Scientist: The starting design is a 126-residue nanobody against an acyl carrier protein from Actinomycetes, with residues numbered sequentially along each chain rather than by an antibody scheme.
The target sequence is MSKLMTIDELRGILVSCAGGEEIAELHGDIADTSLTALGYDSLALMETAARLKVDHGVVIPDEQIIEVSTLGELLSLVNDRITV
The starting nanobody is QVQLVESGGGLVQAGGSLRLSCAASGNLKYVYAVGWYRQTPGSQRELVATIRLVAKKFAGNTNYVDSVKGRFTISGDNAKNTVYLQMSSLKPEDTAVYYCNLRRENIDTGDLNDYWGQGTQVTVSS
How does it sit?

Colleague: All the structures and binding effects here are computed predictions, not experimental measurements. In CDR1, Lys29 forms salt bridges with target Asp29 and Asp32, Tyr30 hydrogen-bonds to Asp29 and rests on Ala31, and Tyr32 lies against Leu4. In CDR2, Arg52 pairs with target Asp80, Val54 leans on that same residue, and Ala55 meets Glu73 and Ser76.

In CDR3, Gly110 and Ile107 make main-chain hydrogen bonds with target Leu4 and Ile7, respectively, and the Ile107 side chain nestles against Ile7 and Leu75. The binder's Glu105 and Leu112 also touch Leu4, and Glu105 hydrogen-bonds to target Asn79.

Scientist: What happens with asparagine in place of Leu53 and arginine in place of Phe58, both in CDR2?

Colleague: Computed binding goes up, making this variant the current lead. Leu53 only grazes target Ser76, and Phe58 has no lasting contact. Asn53 now rests against target Asp80 and Arg58 forms a salt bridge with it, though close to the like charge of Arg81. Polar side chains plausibly suit this charged patch, but neither replacement can be credited alone.

CDR1 shifts too. Tyr30 leaves target Asp29 and Ala31 for Gly72, Lys29 loses its bridge to Asp29, and Tyr32 gains hydrogen bonds to the target backbone at Ile82 and Val84.

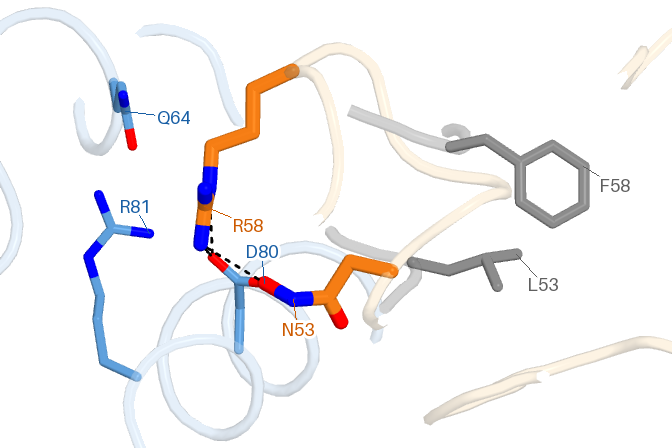
Asparagine in place of Leu53 and arginine in place of Phe58 near target Gln64, Asp80 and Arg81, with old side chains gray, new ones orange and target residues blue. Throughout, dashed lines are the polar contacts of just the one model drawn; a bond that most other predictions lack is treated as absent in the text.

Scientist: On that lead, what about lysine in place of Arg52 in CDR2, with arginine in place of Gly110 in CDR3?

Colleague: The calculation strongly disfavors the pair. In the lead, Arg52 hydrogen-bonds to target Thr83 and Gly110 pairs with the backbone of Leu4, but the variant has no reliable binding mode. Lysine keeps the charge without arginine's broad hydrogen-bonding group, and a side chain at 110 might crowd the backbone pairing. Either could be responsible.

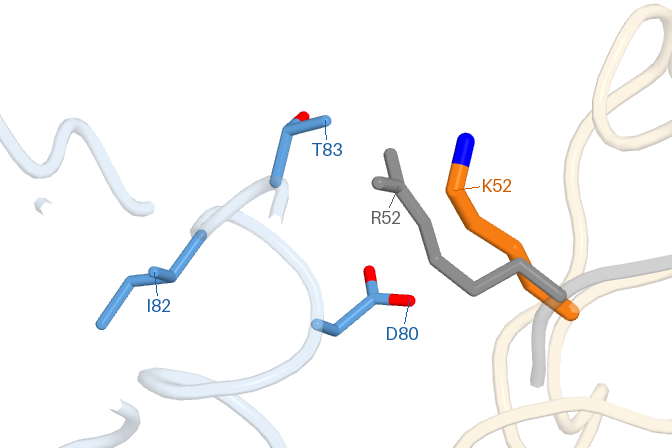
Lysine in place of Arg52, beside target Asp80, Ile82 and Thr83.

Scientist: And tryptophan in place of Tyr30, together with proline in place of Thr109 in CDR3?

Colleague: Predicted affinity is much lower, and the nanobody cannot be placed with confidence. In the lead, Tyr30 lies on target Gly72, and Thr109 has a backbone hydrogen bond with target Lys3. Tryptophan may be too bulky, while proline restricts the loop and lacks an amide hydrogen, but their effects are not separated.

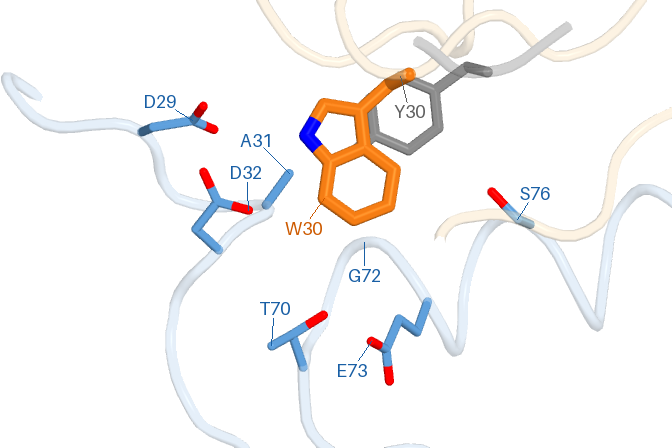
Tryptophan in place of Tyr30, among target residues including Ala31, Asp32 and Gly72.

Scientist: How does arginine in place of Tyr30 do by itself?

Colleague: It ranks far lower, with no dependable pose, so a change here is enough to unsettle the modelled complex. Target Gly72 has no side chain, leaving a shallow helix surface that a flat ring can cover. I infer that flexible, charged arginine is a poor substitute for that fit.

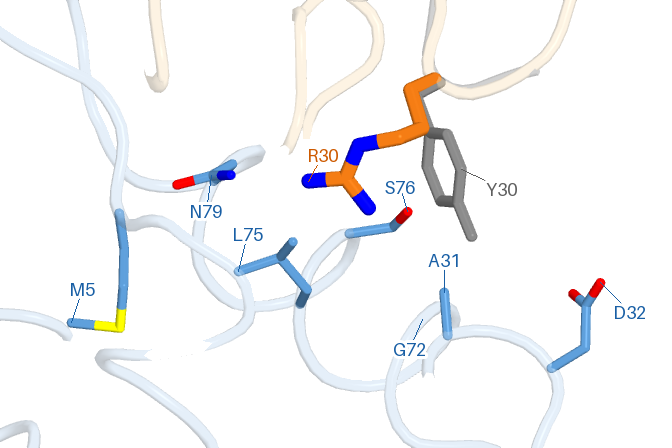
Arginine in place of Tyr30, near target Ala31, Asp32, Gly72 and Ser76.

Scientist: Suppose lysine in place of Arg52 comes with tyrosine in place of Gly110.

Colleague: Computed binding goes down sharply. The same links to target Thr83 and Leu4 are at stake, and no trustworthy pose shows what becomes of them. A ring could obstruct the close approach that glycine allows, but Lys52 is present again and could account for the drop.

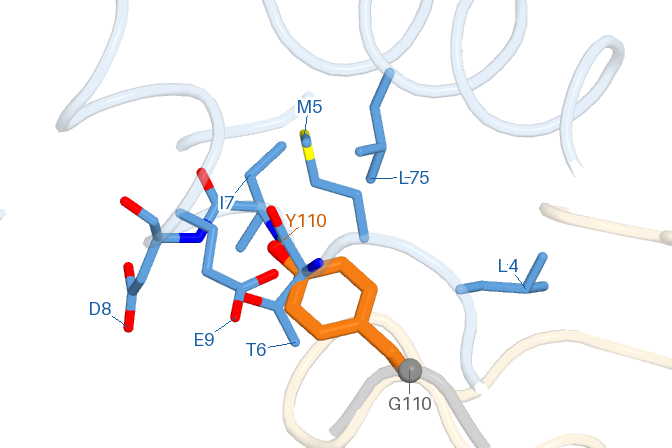
Tyrosine in place of Gly110, alongside the target stretch from Leu4 to Glu9.

Scientist: Within CDR3, what about tyrosine in place of Arg103 and glycine in place of Asp108?

Colleague: That variant is heavily disfavored by the calculation, and its placement is uncertain. In the lead, Arg103 just brushes target Val84, and Asp108 does the same at Thr6 and Ile7. Such light contacts don't explain the result, though a change in loop shape or flexibility might.

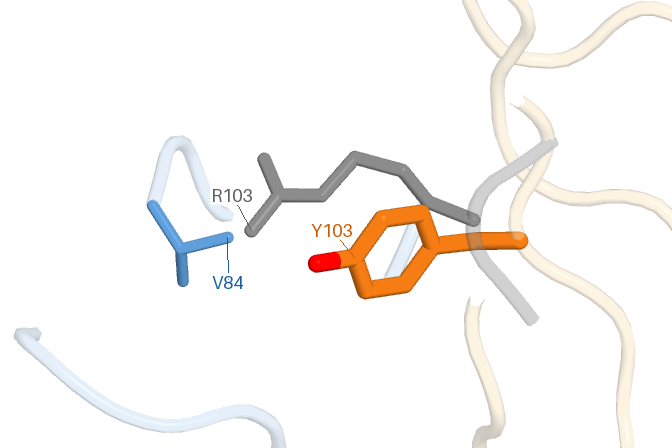
Tyrosine in place of Arg103, near target Val84.

Scientist: Take glutamine in place of Arg52, with leucine in place of Gly110.

Colleague: Predicted affinity falls far below the lead's, again without a credible pose. Glutamine is shorter and neutral, so it may not reach target Thr83, and leucine adds bulk at the backbone pairing with Leu4. Because positions 52 and 110 change together in these variants, I can't say which is less tolerant.

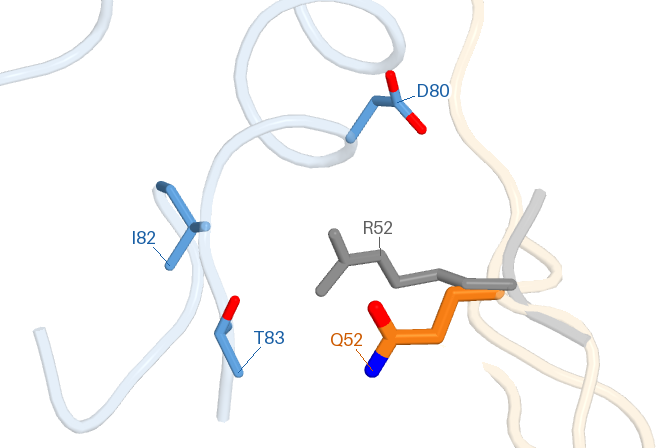
Glutamine in place of Arg52, with target Asp80, Ile82 and Thr83.

Scientist: What do valine in place of Lys29 and histidine in place of Tyr30 do to CDR1?

Colleague: The variant ranks much lower, and no convincing complex emerges. Valine cannot make Lys29's salt bridge with target Asp32, and histidine offers a smaller, more polar ring to Gly72. Both changes could matter.

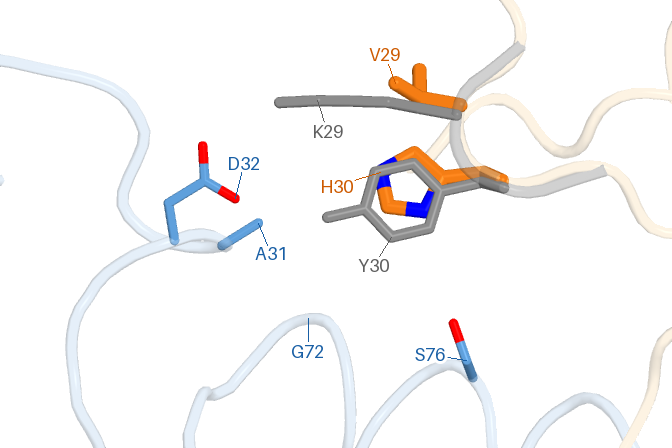
Valine in place of Lys29 and histidine in place of Tyr30, near target Ala31, Asp32, Gly72 and Ser76.

Scientist: What about valine in place of Glu105, in CDR3?

Colleague: The calculation favors it, and Val105 is carried into the current lead. Glu105 touches target Leu4 and Asn79 and hydrogen-bonds to the latter, whereas valine keeps only the Leu4 contact. A small hydrophobic side chain probably suits that leucine better than a carboxylate, which is costly to shield from water. The lost hydrogen bond appears dispensable.

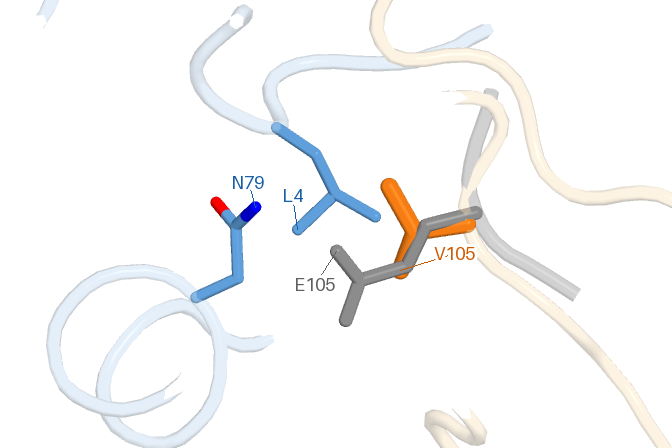
Valine in place of Glu105, beside target Leu4 and Asn79.

Scientist: Building on that, how about tyrosine in place of Asp108 and aspartate in place of Asn113, also in CDR3?

Colleague: Predicted affinity is higher, so both join the current lead. Where Asp108 only skims target Thr6 and Ile7, Tyr108 settles against Ile7. Position 113 has no persistent target contact before or after. Covering a hydrophobic side chain with a ring is an appealing explanation, but the aspartate could contribute indirectly.

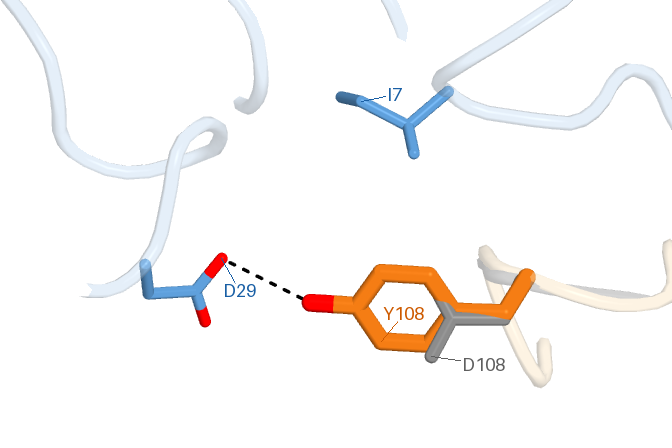
Tyrosine in place of Asp108, near target Ile7 and Asp29.

Scientist: And tyrosine in place of Lys29, with methionine in place of Ile107?

Colleague: Computed binding goes down a long way. The salt bridge to target Asp32 disappears, and Tyr29 finds no stable partner. Met107 keeps the backbone bond and side-chain contact with target Ile7, but trades Leu75 for Ala31, which the binder's Tyr30 now touches as well. Either loss could contribute.

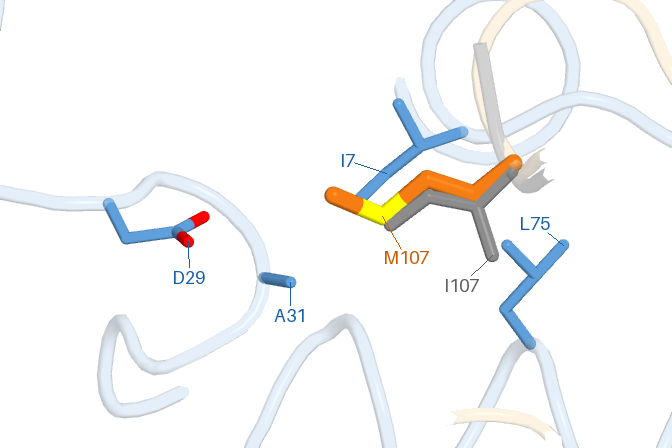
Methionine in place of Ile107, among target Ile7, Asp29, Ala31 and Leu75.

Scientist: What does methionine in place of Ile107 do alone?

Colleague: It too ranks far below the lead. Methionine again holds on to target Ile7 while exchanging Leu75 for Ala31. Branched isoleucine seems to fit between Ile7 and Leu75 in a way that a flexible, unbranched chain does not. Since this replacement suffices for a large drop, the cost of Tyr29 remains unknown.

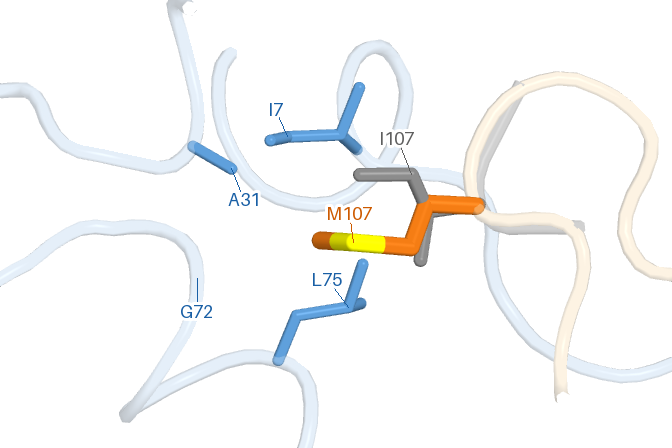
Methionine in place of Ile107, with target Ile7, Ala31, Gly72 and Leu75.

Scientist: How about tryptophan in place of Tyr32, in CDR1?

Colleague: Predicted affinity is lower. Both rings lie against target Leu4 and Val84, but tyrosine hydrogen-bonds to the backbone of Ile82 and Val84, whereas tryptophan bonds to that of Asn79. With the hydrophobic partners unchanged, the difference likely lies in tyrosine's hydroxyl, which can both donate and accept hydrogen bonds.

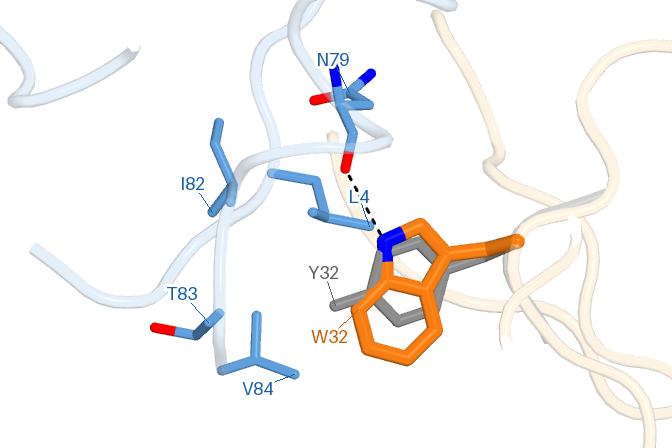
Tryptophan in place of Tyr32, near target Leu4, Asn79, Ile82 and Val84.

Scientist: What follows from glycine in place of Tyr30 and tyrosine in place of Arg52?

Colleague: The calculation disfavors that by a wide margin and gives no firm pose. Glycine removes the ring covering target Gly72. In this lead, Arg52 hydrogen-bonds to the target backbone at Asp80 and Ile82, an arrangement tyrosine is unlikely to reproduce. The drop can't be assigned to either alone.

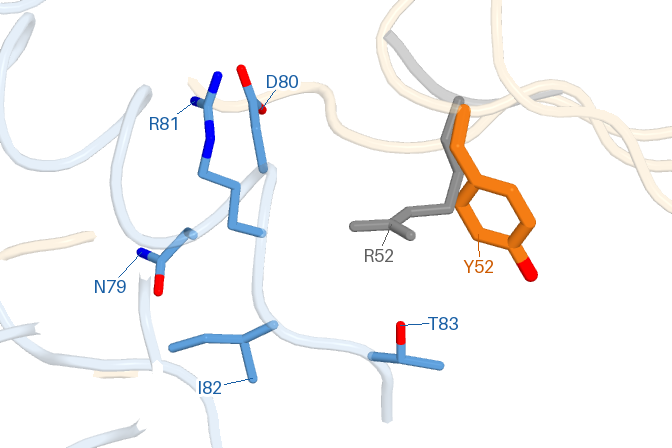
Tyrosine in place of Arg52, beside the target stretch from Asn79 to Thr83.

Scientist: And lysine in place of Tyr30 on its own?

Colleague: Computed binding goes down steeply, leaving the pose in doubt. Lysine has no flat face to lay on target Gly72, and nearby Asp32 apparently doesn't compensate. Since the variants carrying other rings also fare badly, albeit with accompanying replacements, tyrosine's particular size and shape may matter.

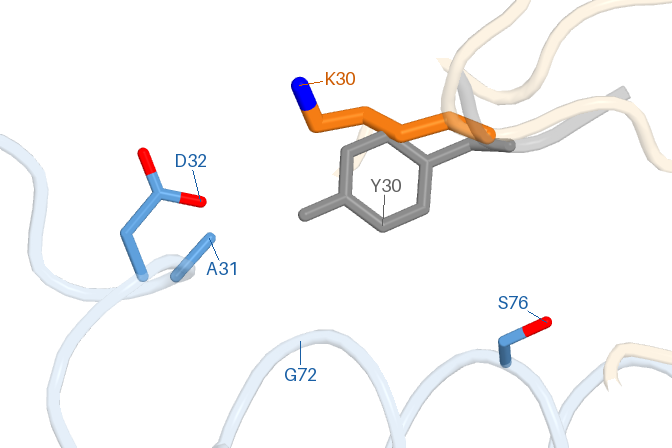
Lysine in place of Tyr30, near target Ala31, Asp32, Gly72 and Ser76.

Scientist: What about valine in place of Tyr32 and leucine in place of Tyr108?

Colleague: This variant ranks far lower and has no well-defined pose. Valine lacks the reach and hydroxyl with which Tyr32 engages target Ile82 and Val84, and leucine may cover Ile7 less well than Tyr108. Hydrophobicity alone seems insufficient in at least one of these positions.

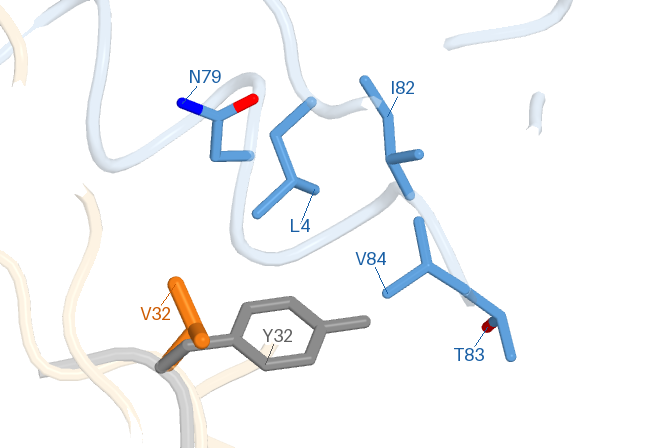
Valine in place of Tyr32, with target Leu4, Asn79, Ile82 and Val84.

Scientist: Which design comes out best overall?

Colleague: The current lead, with Asn53, Arg58, Val105, Tyr108 and Asp113. It ranks far higher than the start, and its interface is predicted with confidence.
Its sequence is QVQLVESGGGLVQAGGSLRLSCAASGNLKYVYAVGWYRQTPGSQRELVATIRNVAKKRAGNTNYVDSVKGRFTISGDNAKNTVYLQMSSLKPEDTAVYYCNLRRVNIYTGDLDDYWGQGTQVTVSS

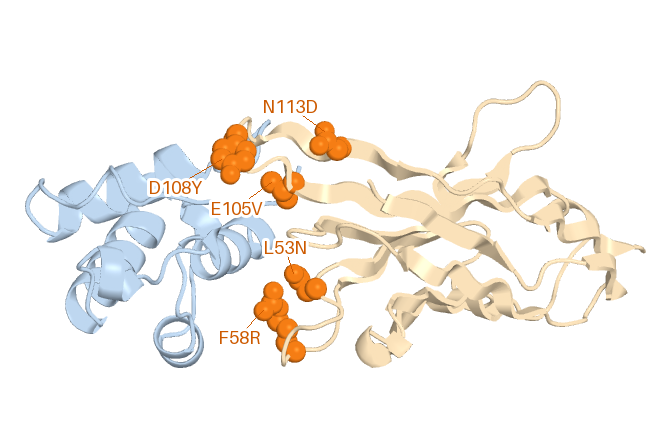
The whole final complex, with the target pale blue, the binder pale orange and side chains that differ from the start as orange spheres.

Scientist: So what does this target want from a binder?

Colleague: The predictions favor a CDR3 that pairs with the target backbone at Leu4 and Ile7, through Gly110 and Ile107, and covers the hydrophobic side chains there. That means valine at 105 and leucine at 112 against Leu4, branched isoleucine at 107 against Ile7 and Leu75, and tyrosine at 108 on Ile7. In CDR1 they favor Tyr30 on target Gly72, and Tyr32 on Leu4 and Val84 with its hydroxyl reaching the target backbone.

Complementary charges complete the modelled interface: binder Lys29, Lys56, Lys57 and Asp111 pair with target Asp32, Asp80, Glu67 and Lys3, respectively. Arg52 bonds to the target backbone at Asp80 and Ile82, while Arg58 ends up near target Arg81 without its earlier salt bridge.

The clearest things to avoid are arginine or lysine at 30, tryptophan at 32 and methionine at 107, and glutamate is less favored than valine at 105. Keeping Arg52 and Gly110 is also prudent, although the predictions against replacing them come only from paired changes.